The target, a PIN domain nuclease from Candidatus Paceibacterota: MKSYLLDTHAFLWWATNDDRMNVKTRRLLIDGQNVIYLSLCSAWEISLKQEKLKDFVVGISIKKLFSESQFKILPIELNHIAGLNKLPKIHKDPFDRLLASQAMSEELVLITNDKKLAEYPIETIIC

The starting binder, a nanobody: DVQLVESGGGLVQPGGSLRLSCAASGDISKFYLLGWYRQAPGKQRELVATILSIGITEYADSVKGRFTISRDNAKNTVYLQMNSLRPEDTAVYYCNAKKLLSWDSRIDYWGQGTLVTVSS

Folding the sequences together gives this model.
Amino acid sequence: MKSYLLDTHAFLWWATNDDRMNVKTRRLLIDGQNVIYLSLCSAWEISLKQEKLKDFVVGISIKKLFSESQFKILPIELNHIAGLNKLPKIHKDPFDRLLASQAMSEELVLITNDKKLAEYPIETIIC
Amino acid sequence: DVQLVESGGGLVQPGGSLRLSCAASGDISKFYLLGWYRQAPGKQRELVATILSIGITEYADSVKGRFTISRDNAKNTVYLQMNSLRPEDTAVYYCNAKKLLSWDSRIDYWGQGTLVTVSS
């Protein structure tokens, strides 16, 4: 039994029922025996996009989107931030790096559409 | 292209209820966001309620606790149950559906509107 962490795009694909998400990943997300986390890092990223794009794709408040998503909320802890220094410098995107650090620190499998995240010392599933 | 047709508008006394329906010509499960907007005379069109494809809803503060958005995918229909109606709710109500073309590009579909009048 493994626990999983959604990256931001994987969450948004799920939330908007985007058919780019493969069927295997959808089945994983609906399986009640899996523990699926959604990070506050993703809330931060979505908030920034909503600020820049007034009618960004999701027209529902972040608080409502996260509280009702049925995923477990993963807060940001100091060890997640400290863990950034242990990551190889593969990306410049601070959100992807923090999600990778959280996955490493919490021993979570990262669900992502970005194959570069598989180069970090973490387990990934491509969605 | 998808057509949206609203029905259920009419004249109602304050405190009354109405149920608006929006029938879609296509599969509503393909839209990531469905919603109701309204436009009162002399005012800008405003959001009333939305429902995300995964069922999460949002309401304007002015209608929270009184209005309920719902969807029936089998009937390709979106509903707005309006309770405890007030004269301020008088407006033309429009159904809206949003379909993704790409992550940063979408198409909005609008109905023709249905008039709701709350008298006195």

The site spans two stretches of target helix and loop, roughly Phe11 to Arg20 and Lys54 to Gln70. In the starting binder, Tyr32 of the CDR1 loop lies against target Thr16 and Val57, CDR2 reaches from target Trp14 across to Glu68, and CDR3 approaches target Asp55. Numbering runs sequentially along each chain and follows no antibody scheme. All structures here are predicted, and the binding outcomes are computed from them rather than measured. Each design is built on, and compared with, the best so far, called the baseline.

In short, what is the expected effect of Ile56Pro on binding? It is expected to diminish binding greatly. Ile56, in CDR2, nestles against target Ile60, Lys64, Leu65 and Glu68. Proline has less reach and restricts the backbone, which may not suit this baseline, but the modelled complex is too uncertain to say.

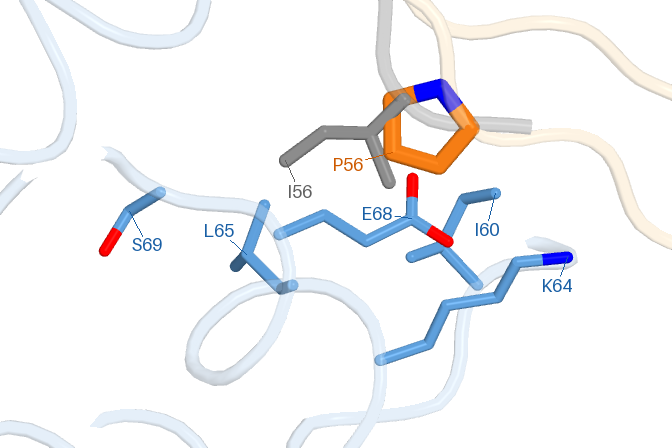
Ile56Pro, with the old side chain gray, the new one orange, and target Ile60, Lys64, Leu65, Glu68 and Ser69 blue. Throughout, dashed lines are the polar contacts of just the one model drawn; the description keeps to bonds found in a majority of the models.

Is there any binding benefit from Trp103Gly? Yes, a large predicted benefit. Trp103, in CDR3, rests on target His9, Leu12 and Phe56, whereas glycine makes no lasting contact. Elsewhere, binder Leu33 gains contact with target Gly59, binder Leu52 meets target Val58, and binder Glu58 hydrogen-bonds to the backbone of target Ser61, although binder Ser53 loses its bond to the target's Asn17 backbone. Removing the bulky ring may let the other loops settle better. This design becomes the baseline.

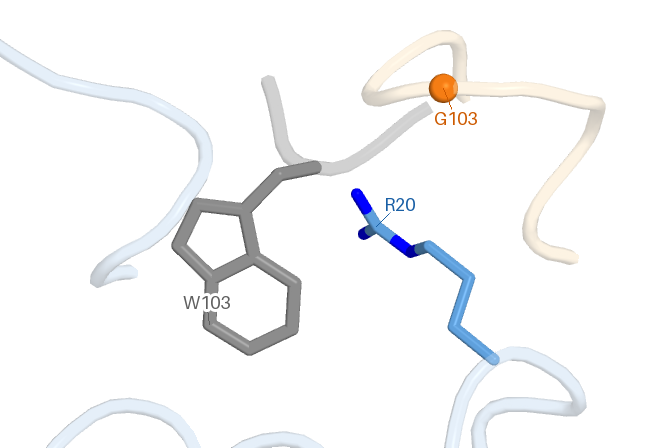
Trp103Gly near target Arg20, with the old binder laid onto the new pose.

Suppose we claim that Glu58Asp with Arg106Asn improves predicted binding. Agree or disagree? Disagree; it is predicted to bind far worse. Binder Glu58 hydrogen-bonds to target Ser61, and binder Arg106 to the backbone of target Lys54 and Val57. Both replacements are shorter and may fall short of these partners, but no reliable pose emerges, and neither can be blamed alone.

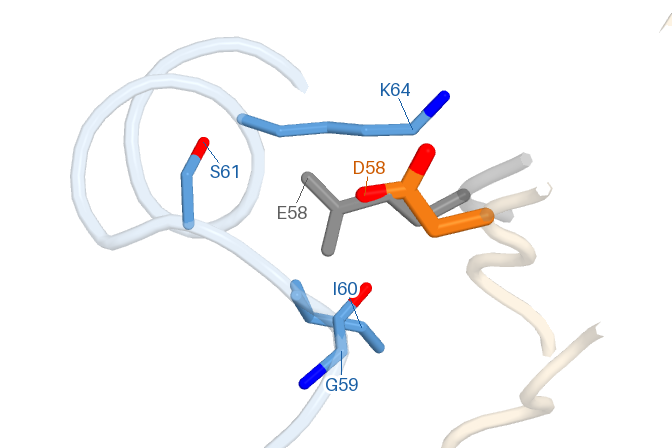
Glu58Asp beside target Gly59, Ile60, Ser61 and Lys64.

What effect should we expect from Phe31Leu? Binding is expected to weaken. Neither side chain at this CDR1 position holds a steady contact with the target. Binder Glu58 loses contact with target Lys64, and binder Asp104 its salt bridge to target Arg20, but the contacts do not explain how these changes arise.

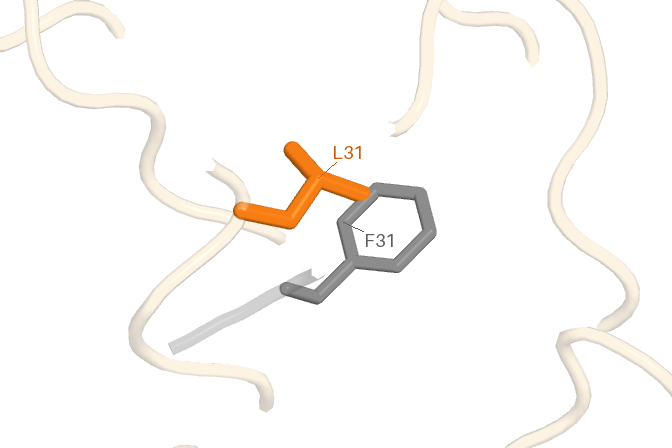
Phe31Leu, with no target residue close enough to be drawn.

Does binding gain anything from Arg106Gly? No, it is a large predicted liability. Glycine gives up the CDR3 arginine's hydrogen bonds to the backbone of target Lys54 and Val57, along with its packing against Val57. New bonds from binder Thr50 and Ser53 to the target backbone apparently cannot compensate.

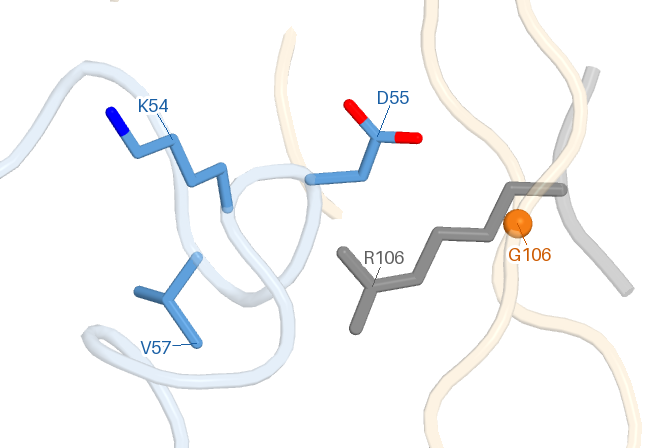
Arg106Gly beside target Lys54, Asp55 and Val57.

Would you agree that Ser53Arg with Leu100Pro makes a better predicted binder? The prediction disagrees: it is far worse. In the baseline, binder Ser53 hydrogen-bonds to the backbone of target Ala15, and binder Leu100 leans on target Asp18. Arginine might crowd CDR2, or proline might distort CDR3, but without a dependable pose both remain guesses.

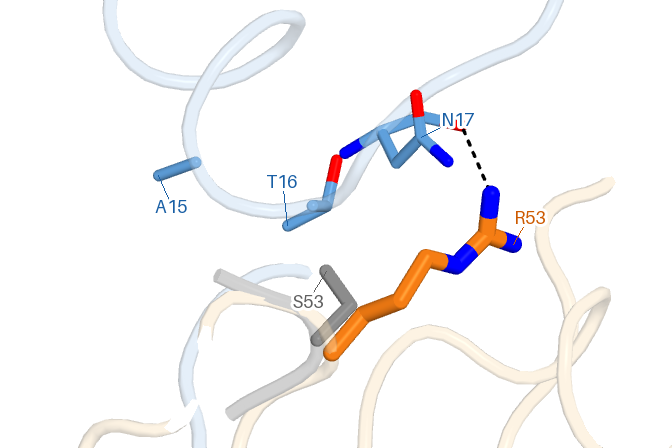
Ser53Arg beside target Ala15, Thr16 and Asn17.

What is the expected effect of Leu33Thr together with Thr57Phe? Binding is expected to fall sharply. Binder position 33 trades packing against target Gly59 and Ile60 for a hydrogen bond to the backbone of target Val58. Binder position 57 loses the bond from its own backbone to target Lys64, and the new ring only grazes target Ile60 and Lys64. Either loss could matter.

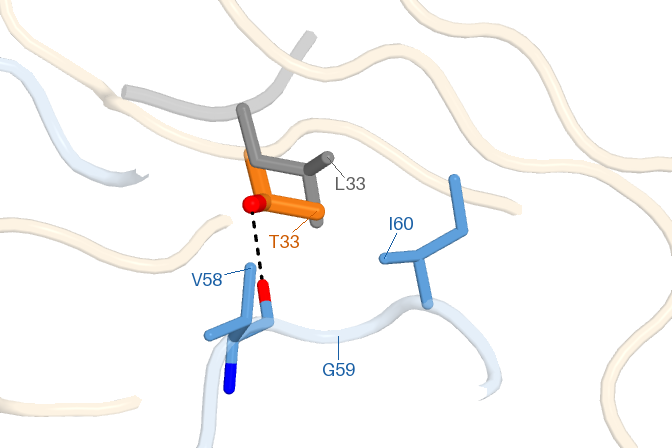
Leu33Thr beside target Val58, Gly59 and Ile60.

Any benefit from Tyr32Lys with Leu100Glu? None; the pair is a predicted liability. Binder Lys32 keeps the contact with target Thr16 and adds a salt bridge to target Asp18, but also sits near the positive target Arg20. Binder Glu100 loses leucine's packing on Asp18 and merely brushes Arg20. With opposite charges so close together on the target, an added charge may bring repulsion along with attraction.

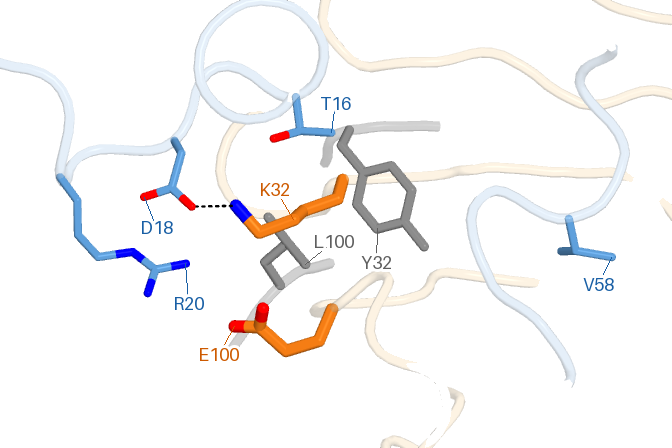
Tyr32Lys and Leu100Glu with target Thr16, Asp18, Arg20 and Val58.

Take the claim that Arg106Thr beats the baseline in predicted binding. Agree or disagree? Disagree; it is computed to bind worse. Threonine hardly reaches target Asp55, and arginine's bonds to the target backbone disappear. Despite gains elsewhere, including a salt bridge from binder Lys30 to target Asp19, a short polar side chain seems a poor substitute for a long hydrogen-bond donor.

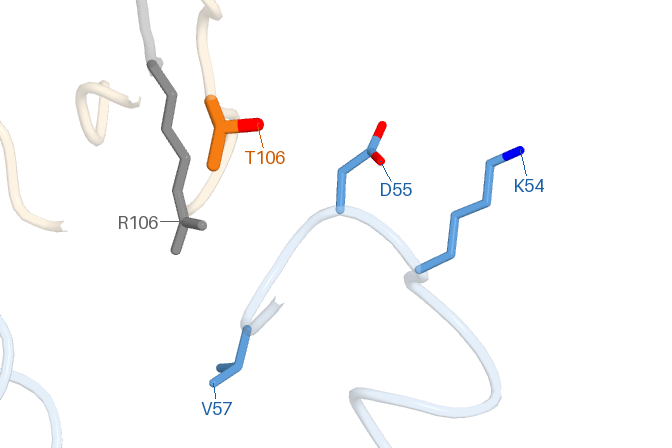
Arg106Thr beside target Lys54, Asp55 and Val57.

Briefly, how should Ile54Thr affect binding? It is expected to diminish it greatly. Both residues, in CDR2, sit against target Trp14 and Ala15, so the contact partners alone do not explain the drop. Plausibly, the smaller threonine covers this hydrophobic patch less well and buries a hydroxyl that would rather face water.

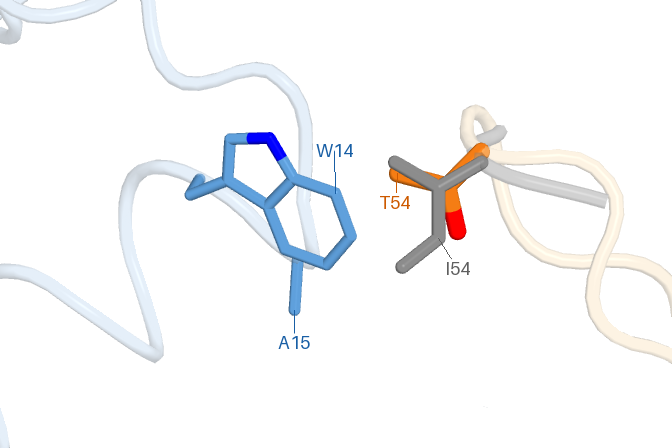
Ile54Thr beside target Trp14 and Ala15.

Is anything gained from Ser53Ile with Ile56Phe? No, predicted binding suffers badly, and no trustworthy pose is found. Isoleucine lacks the hydroxyl with which serine can bond to the backbone of target Ala15, while phenylalanine may be too bulky against target Lys64, Leu65 and Glu68. We cannot separate these CDR2 substitutions.

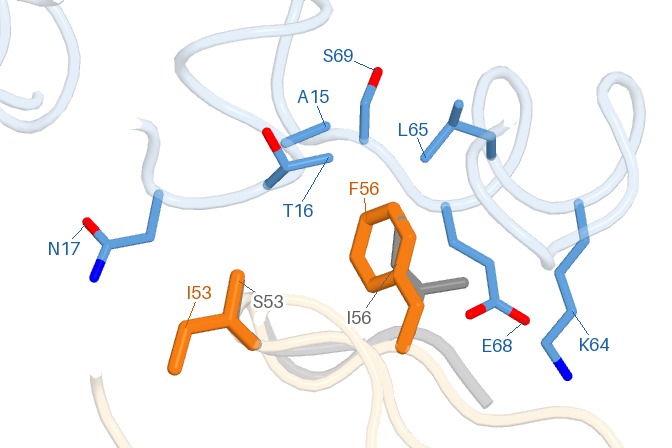
Ser53Ile and Ile56Phe with target Ala15, Thr16, Asn17, Lys64, Leu65, Glu68 and Ser69.

Suppose we say that Gly103Tyr improves predicted binding. Do you agree? The prediction says otherwise: it binds worse. Tyrosine lies against target His9, Leu12 and Leu53, much where tryptophan once lay, while binder Asp104 loses its salt bridge to target Arg20. Both aromatic residues fare worse than glycine, suggesting that a ring here costs more elsewhere than it earns locally.

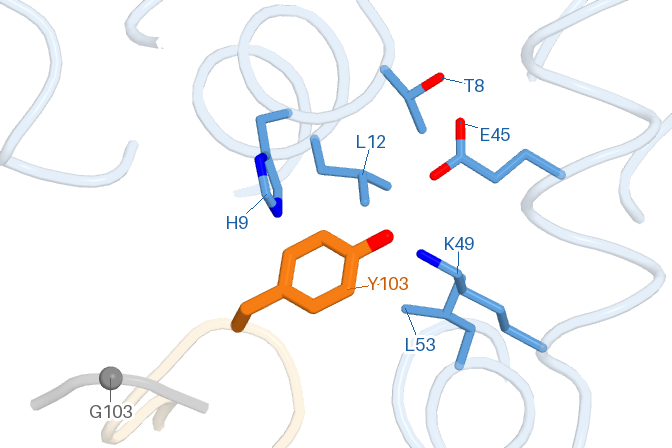
Gly103Tyr with target Thr8, His9, Leu12, Glu45, Lys49 and Leu53, the old binder laid onto the new pose.

What should Leu33Pro with Thr50His do to binding? They are expected to weaken it severely. Binder Leu33 covers target Gly59 and Ile60, which binder Thr50 only skims. Proline could disturb the backbone and histidine could crowd this spot, but the pose is too uncertain to tell.

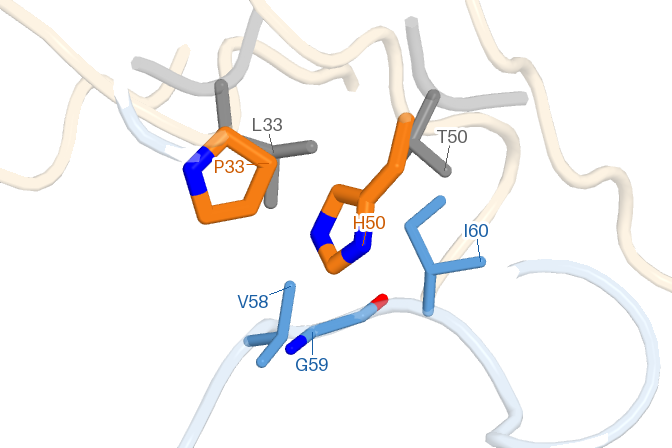
Leu33Pro and Thr50His beside target Val58, Gly59 and Ile60.

Is there any benefit from Phe31Leu with Ile56Pro? Yes, a large predicted one. The backbone of binder Leu31 now hydrogen-bonds to target Asn17, and binder Pro56 keeps contact with target Leu65 and Glu68 while leaving Lys64. Binder Lys30 gains a salt bridge to target Asp19 and binder Tyr32 meets target Asn17, though binder Ser53 loses its bond to target Ala15.

Each substitution fares worse when tried singly, so they may cooperate. However, Ile56Pro alone is tested only with Trp103 present, so its effect may instead depend on Gly103. Both substitutions join the baseline.

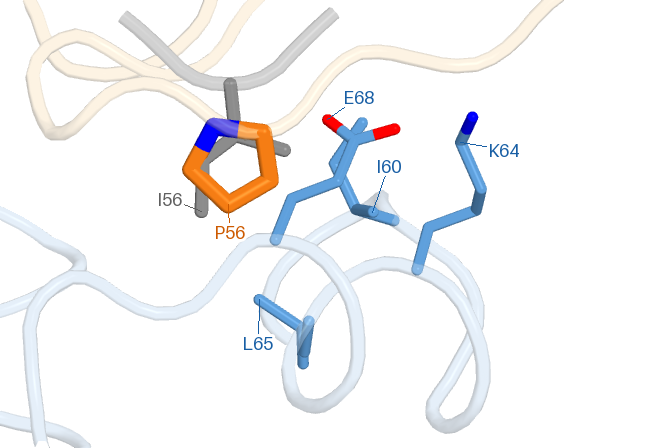
Ile56Pro beside target Ile60, Lys64, Leu65 and Glu68.

Consider the claim that Tyr32Phe with Arg106Ser gives a better predicted binder. Agree or disagree? Disagree; modelled binding is far worse. Binder Phe32 keeps target Thr16 but loses Asn17, and binder Ser106 gives up the bonds to the backbone of target Lys54 and Val57, scarcely touching Asp55. This fits the other losses of Arg106, though the missing tyrosine hydroxyl may contribute.

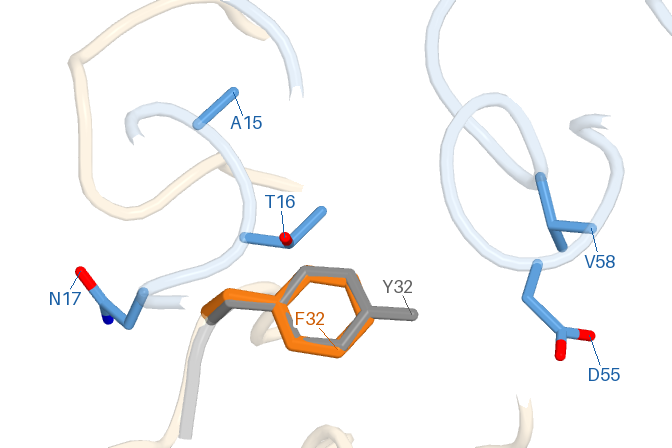
Tyr32Phe with target Ala15, Thr16, Asn17, Asp55 and Val58.

The best design overall carries Phe31Leu, Ile56Pro and Trp103Gly, has a confidently modelled interface, and is predicted to bind far better than the start.

Its sequence: DVQLVESGGGLVQPGGSLRLSCAASGDISKLYLLGWYRQAPGKQRELVATILSIGPTEYADSVKGRFTISRDNAKNTVYLQMNSLRPEDTAVYYCNAKKLLSGDSRIDYWGQGTLVTVSS

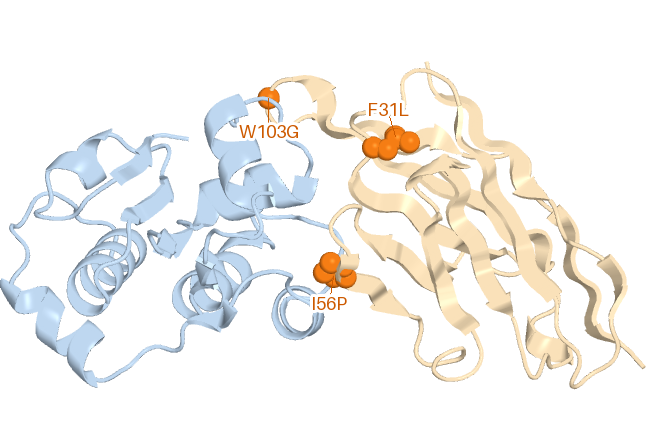
The final complex, with the target pale blue, the binder pale orange, and side chains that differ from the start as orange spheres.

So what does this target want from a binder? The predictions most clearly favor hydrophobic isoleucine at binder position 54, against target Trp14 and Ala15; long, hydrogen-bonding arginine at 106, reaching the target backbone at Lys54 and Val57; and glycine at 103. With that glycine present, they favor Leu31 and Pro56 as a pair.

Support for the rest is less direct, coming from contacts and paired substitutions. Binder Leu33 and Leu52 supply nonpolar cover for target Val58 to Ile60, and binder Tyr32 and Leu100 rest on target Thr16 to Asp18. Binder Ser53 and Glu58 hydrogen-bond to target Asn17 and Ser61, respectively, while binder Lys30 and Asp104 complement the charges of target Asp19 and Arg20.

The predictions disfavor an aromatic ring at binder position 103, a short side chain at 106 and polar threonine at 54. They also caution against judging a substitution by its own contacts, or in only one sequence background.